# Fitting a nanobody to ThiS

On a strand near the end of the thiamine biosynthesis protein ThiS sits a leucine, a greasy side chain just two places along from a charged aspartate. This small protein, from *Corynebacterium bovis*, was the target for a 118-residue nanobody.

Target sequence: MERMMICTDVNGEEHCVEPATTVAELVGGIVDSTRGIAVAVDGRVLPRDRWSETLGDLRPESVDILTVVQGG

Starting nanobody: QVQLVEYGGGSVQAGGYLRLSCVASGSINNILIVGWYRQAPGKERELVASITNVRRPRYADSVKGRFTISRDNAKNTVYLQMNSLKPEDTAVYYCAAETVIRRVDPYWGQGTQVTVSS

Here is the predicted structure of the unmutated complex.
Amino acid sequence: MERMMICTDVNGEEHCVEPATTVAELVGGIVDSTRGIAVAVDGRVLPRDRWSETLGDLRPESVDILTVVQGG
Amino acid sequence: QVQLVEYGGGSVQAGGYLRLSCVASGSINNILIVGWYRQAPGKERELVASITNVRRPRYADSVKGRFTISRDNAKNTVYLQMNSLKPEDTAVYYCAAETVIRRVDPYWGQGTQVTVSS
């Protein structure tokens, strides 16, 4: 059986991961720290308490890793 | 809290153009995504275009190549340039903003009417 992968665009670059990969794991493999970042899936912010959801469940076309601008 | 006001709606003939503006005020430093949505009578509201705080745009297939979203951070304004307008683009257009603050629903503007006649 072929190995199943989920491919998605992350900040303009394709990333392919196993379906059980969580958003937290995807992001953690890209950034040094999750402090001060937000994630959007298909143009909608994914709250941090949903980062345990998997790419297999979400099946995103795109993921944006965004820096939160400090307002003070 | 964030307040959004849409400008630039109106009536045009098919093949025409309009530019919509979404002006944000209030706690604007936390805005991550601004989107334009539209709702025609009897239809569900649909995403037209969105842009992130790093200016990465997304477009619905129905408007790709005709509409351009952009943002001017100095003016806290997001624009939707609508070219090659068709009668099926007739709708109320809404601006929406998504933030990092514990709110999962966007902040919404009041909407601006766009009418495209043949």

Every structure and every verdict on binding here came from computation, not experiment. A script chose the swaps, all in the binder, and each mutant was compared with the parent sequence, meaning the best design up to that point. Residues are numbered sequentially along each chain, not by an antibody scheme.

## Mutant 1: I33M

What I33M did to predicted binding was weaken it. The swap replaced a branched isoleucine in CDR1 with a longer, more flexible methionine. Neither version of the nanobody could be placed reliably on ThiS, so there were no contacts to explain the drop.

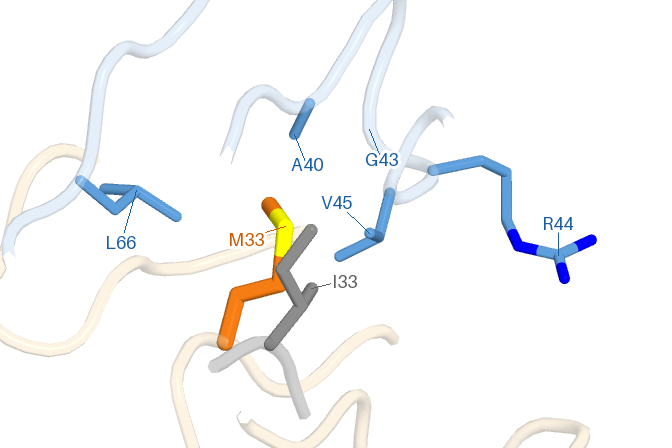
Binder swap I33M with target residues A40, G43, R44, V45 and L66, showing the old side chain in gray, the new one in orange and the target's residues in blue. The close-ups each come from a single predicted structure, whose polar contacts are dashed; only those that persist from model to model count as bonds in the text.

## Mutant 2: L32M

Once L32M was made, the modelled interaction with the target was undermined. This CDR1 position stayed hydrophobic but lost leucine's forked tip. With the docking uncertain both before and after, the cause remained unclear.

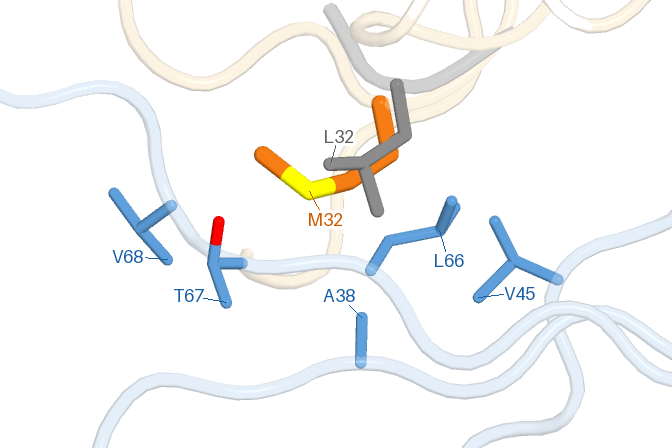
Binder swap L32M with target residues A38, V45, L66, T67 and V68.

## Mutant 3: R56K

Next came R56K, and predicted affinity for the target worsened. Lysine kept the positive charge in CDR2 while giving up arginine's broad hydrogen-bonding head. No trustworthy pose emerged to show whether that difference mattered.

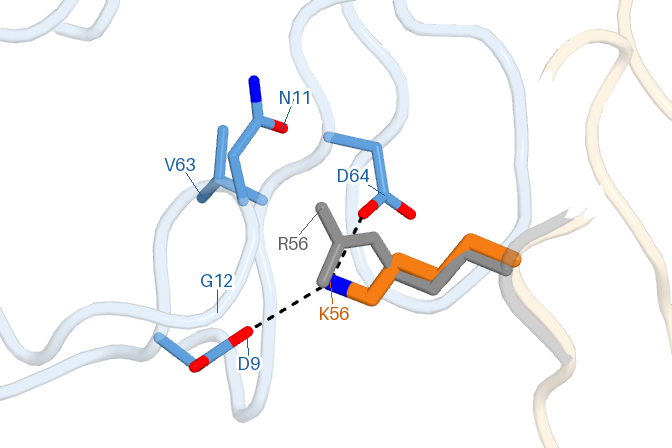
Binder swap R56K with target residues D9, N11, G12, V63 and D64.

## Mutant 4: E98W

If E98W were made in the starting nanobody, the prediction ran, binding would be compromised. A large aromatic ring replaced an acid in CDR3, but neither had dependable contacts to interpret. The starting design remained the parent sequence.

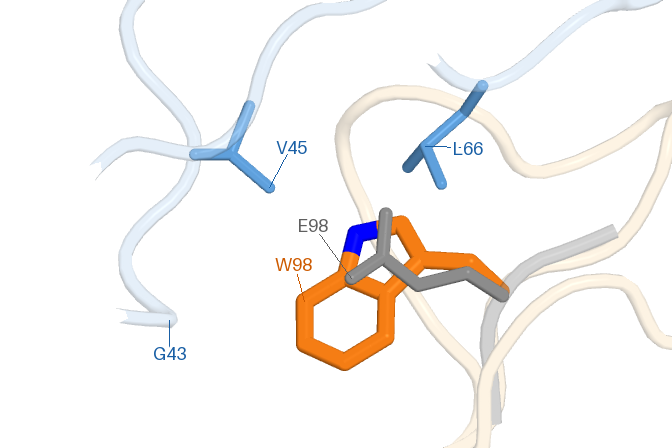
Binder swap E98W with target residues G43, V45 and L66, the old binder laid onto the new pose.

## Mutant 5: N29S/R58Y/V104D

Modelling suggested that, upon N29S/R58Y/V104D, the binder gained a great deal of affinity. It now settled into a definite position on ThiS. In CDR1, S29 lay against G71 in the target's tail, and in CDR2, Y58 rested on the target's loop at D42 and G43. In CDR3, D104 made no lasting contact.

Glycine leaves its backbone exposed, which could suit a flat tyrosine ring. The swaps arrived together, however, so none could take the credit alone. All three were carried forward in the new parent sequence.

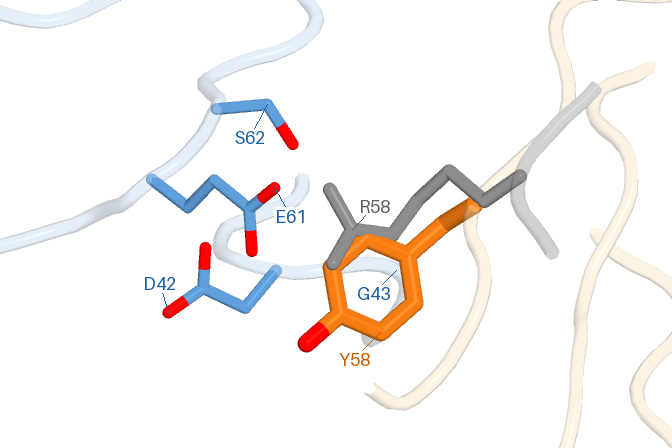
Binder swap R58Y with target residues D42, G43, E61 and S62.

## Mutant 6: I33L/T52Q/I101M

Following I33L/T52Q/I101M, predicted binding was sharply reduced, and the nanobody no longer docked convincingly. In the parent sequence, I33 had touched target R44, V45 and L66, while T52 in CDR2 sat against target D64 and L66. I101 in CDR3 had no regular partner. Reshaping the side chains around target L66 was a plausible cause, though the swaps could not be separated.

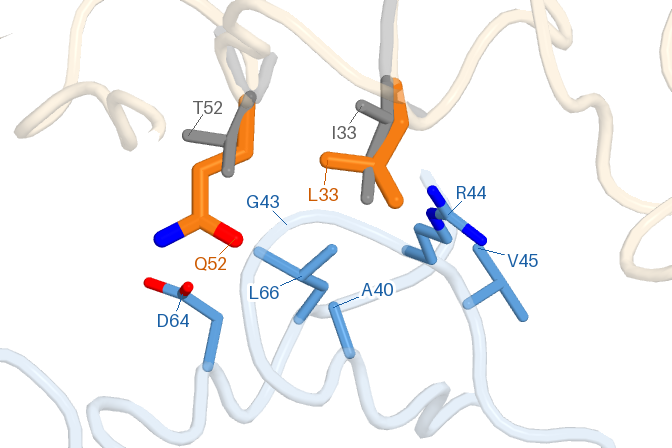
Binder swaps I33L/T52Q with target residues A40, G43, R44, V45, D64 and L66, the mutant laid onto the earlier design's pose.

## Mutant 7: I33M

What I33M did to this parent sequence was weaken its predicted binding. Methionine stayed on target L66 but traded target R44 and V45 for A40 and G43. Elsewhere, binder E98 lost its hydrogen bond to the backbone of target V45.

There were gains too: binder L32 met target L66 and T67, and binder N53 hydrogen-bonded to the T67 backbone. The losses around V45 may have outweighed them, and the swap was dropped.

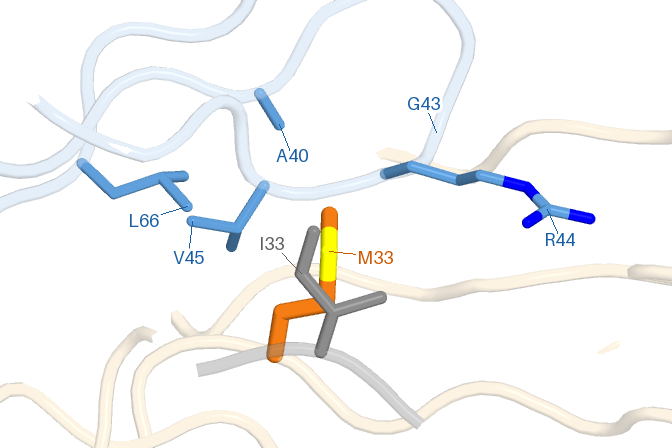
Binder swap I33M with target residues A40, G43, R44, V45 and L66.

## Mutant 8: I33V/Y58R/D105I

Once I33V/Y58R/D105I was made, the computed interaction was severely undermined, leaving no well-defined complex. Valine shortened the side chain that had reached target R44, V45 and L66, and arginine took away the ring lying on target D42 and G43. Binder D105, in CDR3, had not been a consistent contact. Either of the first two swaps looked a likelier cause, but neither was tested alone.

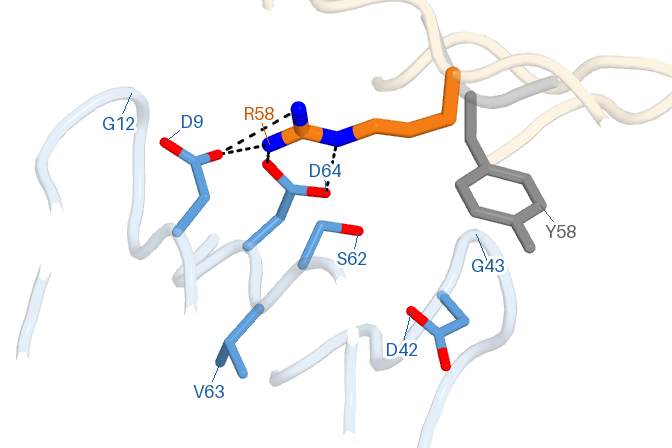
Binder swap Y58R with target residues D9, G12, D42, G43, S62, V63 and D64.

## Mutant 9: Y58R/E98L/I101V

Next came Y58R/E98L/I101V, and predicted affinity worsened greatly. The pose again became unreliable. Besides losing Y58 from target D42 and G43, the binder lost the E98 side chain, which had leaned on target V45 and hydrogen-bonded to its backbone. Binder I101 had no stable contact to lose. Both mutants that restored R58 had now fared badly, which hinted at a role for the tyrosine without isolating it.

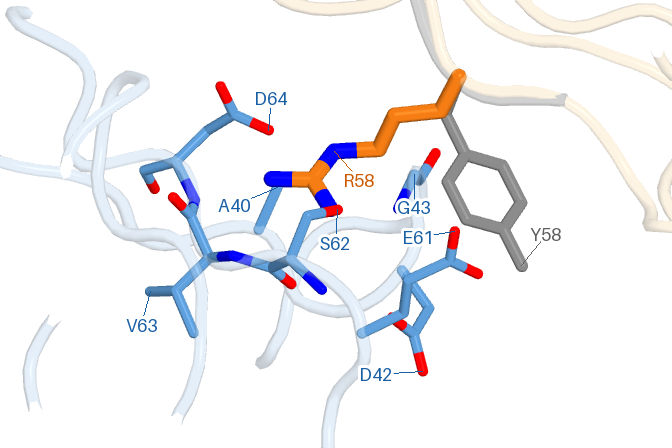
Binder swap Y58R with target residues A40, D42, G43 and E61 to D64, the mutant laid onto the earlier design's pose.

## Mutant 10: E98W

If E98W were made in the current parent sequence, the prediction ran, binding would be improved. Tryptophan still pressed against target V45, though without glutamate's hydrogen bond, and the nanobody shifted. Binder L32 came onto target L66 and T67, and binder N53 gained a hydrogen bond to the T67 backbone. Binder I33 left target R44 and V45, while binder D61 moved away from the similarly charged target E61.

The benefit may have come from this reseating as much as from the ring itself. The same swap had hurt the starting design, so its value apparently depended on the surrounding sequence. W98 joined the parent sequence.

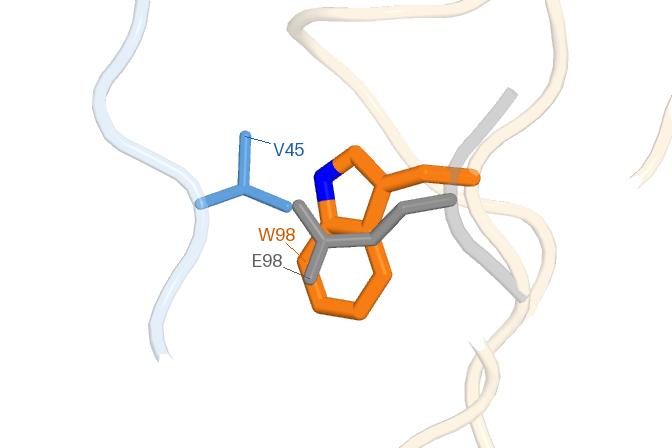
Binder swap E98W with target residue V45, the old binder laid onto the new pose.

## Mutant 11: Y58L

Modelling suggested that, upon Y58L, the binder lost much of its affinity. Tyrosine had covered target D42 and G43, whereas the leucine mutant found no settled position. This single swap isolated position 58 and suggested that hydrophobicity alone was not enough there. The target's loop seemed to prefer tyrosine's flat ring, its hydroxyl or both.

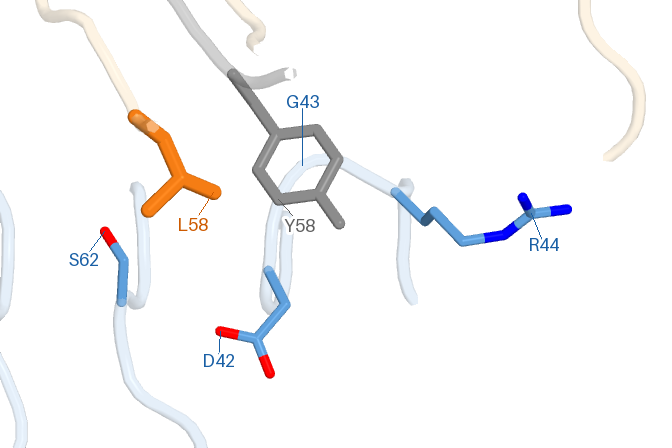
Binder swap Y58L with target residues D42, G43, R44 and S62.

## Mutant 12: L32V/S50H/R56N

Following L32V/S50H/R56N, predicted binding fell steeply and the docking became uncertain. Binder L32 had lain along target L66, T67 and V68. In CDR2, S50 had hydrogen-bonded to the backbone of target G43, and R56 had formed salt bridges with target D9 and D64.

Valine has less reach than leucine, histidine is much bulkier than serine, and asparagine lacks arginine's charge. Any of these differences could have done the damage.

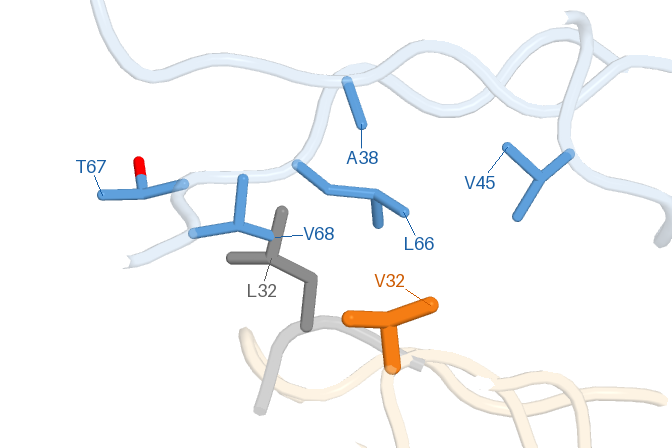
Binder swap L32V with target residues A38, V45, L66, T67 and V68.

## Mutant 13: V54L/W98S/R103A

What V54L/W98S/R103A did to predicted binding was weaken it, although a defined pose survived. In CDR2, L54 reached target L66, where valine had made no regular contact, but S98 only grazed target V45. In CDR3, R103 had stretched across target G36, I37 and A38 and hydrogen-bonded to the I37 backbone, despite the nearby positive charge of target R48. Alanine touched target V45 and P47 instead.

Binder I33 regained target V45, and binder L47 and S50 closed in on target G43, but binder L32 came away from target L66, T67 and V68. The new contacts apparently did not repay the losses, and the parent sequence stood.

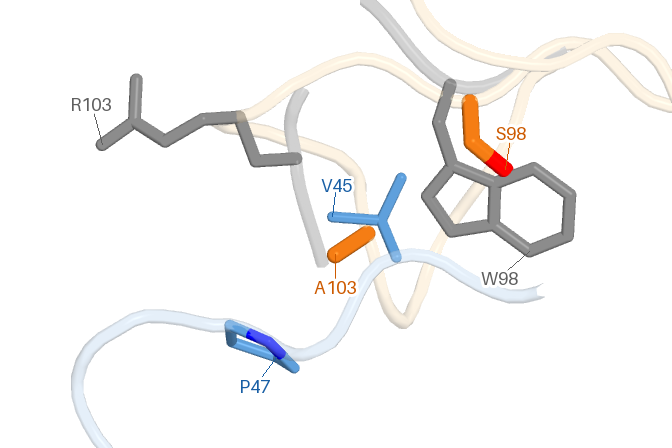
Binder swaps W98S/R103A with target residues V45 and P47, the old binder laid onto the new pose.

## Mutant 14: T52I

Once T52I was made, the modelled interaction was badly undermined, and no credible pose remained. Threonine had fitted against target D64 and L66, one charged and one greasy. Isoleucine kept the branching but added bulk and removed the hydroxyl. A small, partly polar side chain probably suited this boundary better, a reading also consistent with the mutant that carried the longer Q52.

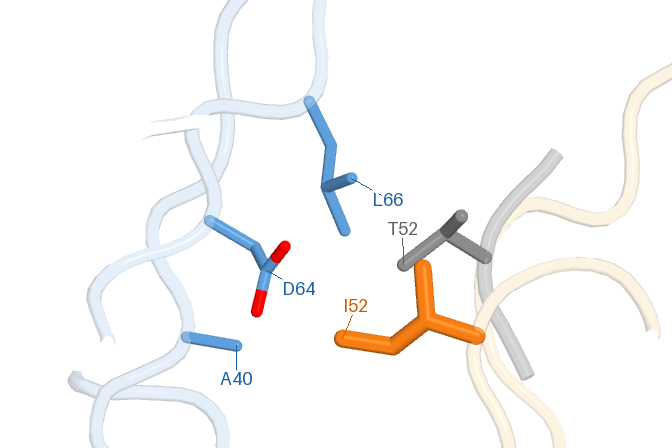
Binder swap T52I with target residues A40, D64 and L66.

## Mutant 15: L32D

Next came L32D, and predicted affinity worsened drastically. Leucine had nestled against target L66, T67 and V68, but with aspartate the binder could not be placed with any certainty. Burying a charge against such a largely nonpolar stretch was probably costly. Methionine and valine had also appeared here in losing mutants, so leucine's shape may have mattered too.

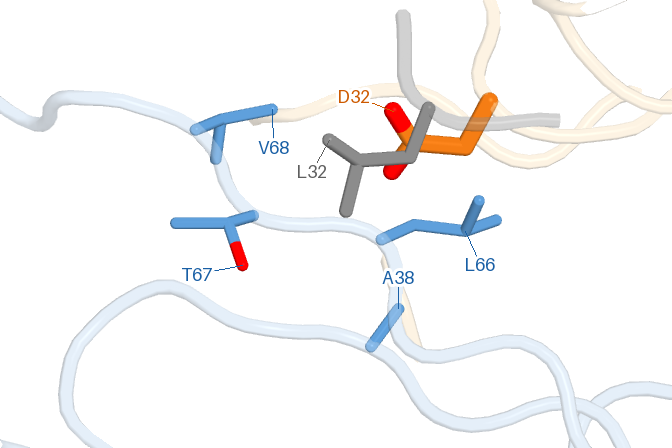
Binder swap L32D with target residues A38, L66, T67 and V68.

## Mutant 16: N53R

If N53R were made, the prediction ran, binding would be heavily compromised. This CDR2 asparagine had hydrogen-bonded to the backbone of target T67, and the mutant had no clear binding mode. Arginine can donate hydrogen bonds too, but it was probably too long to do so from the same spot. The swap was not kept.

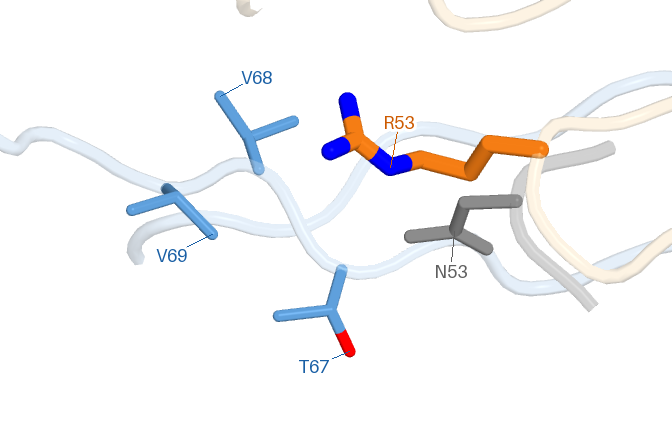
Binder swap N53R with target residues T67, V68 and V69.

## The design that came out ahead

The best design was mutant 10, which carried N29S/R58Y/E98W/V104D relative to the start. It was predicted to bind far better than the starting nanobody, with a confidently modelled interface.

Final sequence: QVQLVEYGGGSVQAGGYLRLSCVASGSISNILIVGWYRQAPGKERELVASITNVRRPYYADSVKGRFTISRDNAKNTVYLQMNSLKPEDTAVYYCAAWTVIRRDDPYWGQGTQVTVSS

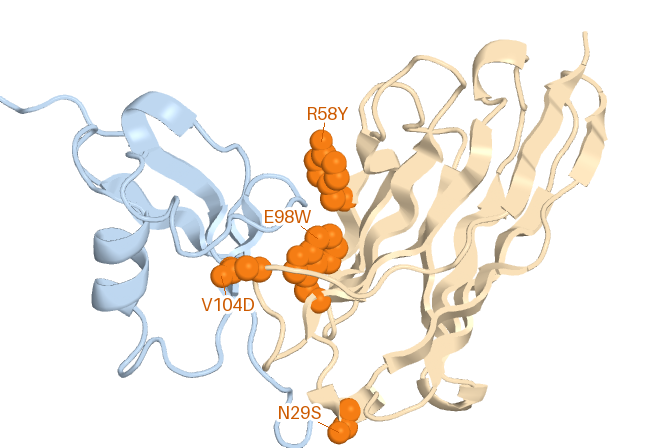
The whole final complex, with the target in pale blue, the binder in pale orange and the side chains that differ from the start as orange spheres.

## What ThiS wanted from a binder

The predictions favored well-fitted hydrophobic side chains around target L66 and V68, supplied by binder L32, I33 and V100, with a small threonine at binder position 52 where that patch met target D64. They also favored aromatic rings on the target's nearby loop: binder Y58 over D42 and G43 and, once the other retained swaps were present, binder W98 on V45. Framework residue L47 added contact with target R44.

Polar contacts completed the modelled interface. Binder R56 paired with target D9 and D64, while binder S50, N53, R103 and D104 hydrogen-bonded to the target backbone at G43, T67, I37 and R48, respectively. Of these, only N53 was changed alone in a well-docked design, so the case for the others was less direct.

The predictions argued most directly against aspartate at binder position 32, methionine at 33, isoleucine at 52, arginine at 53 and leucine at 58. They favored keeping charge off the hydrophobic patch, compact polar side chains at 52 and 53, and tyrosine at 58.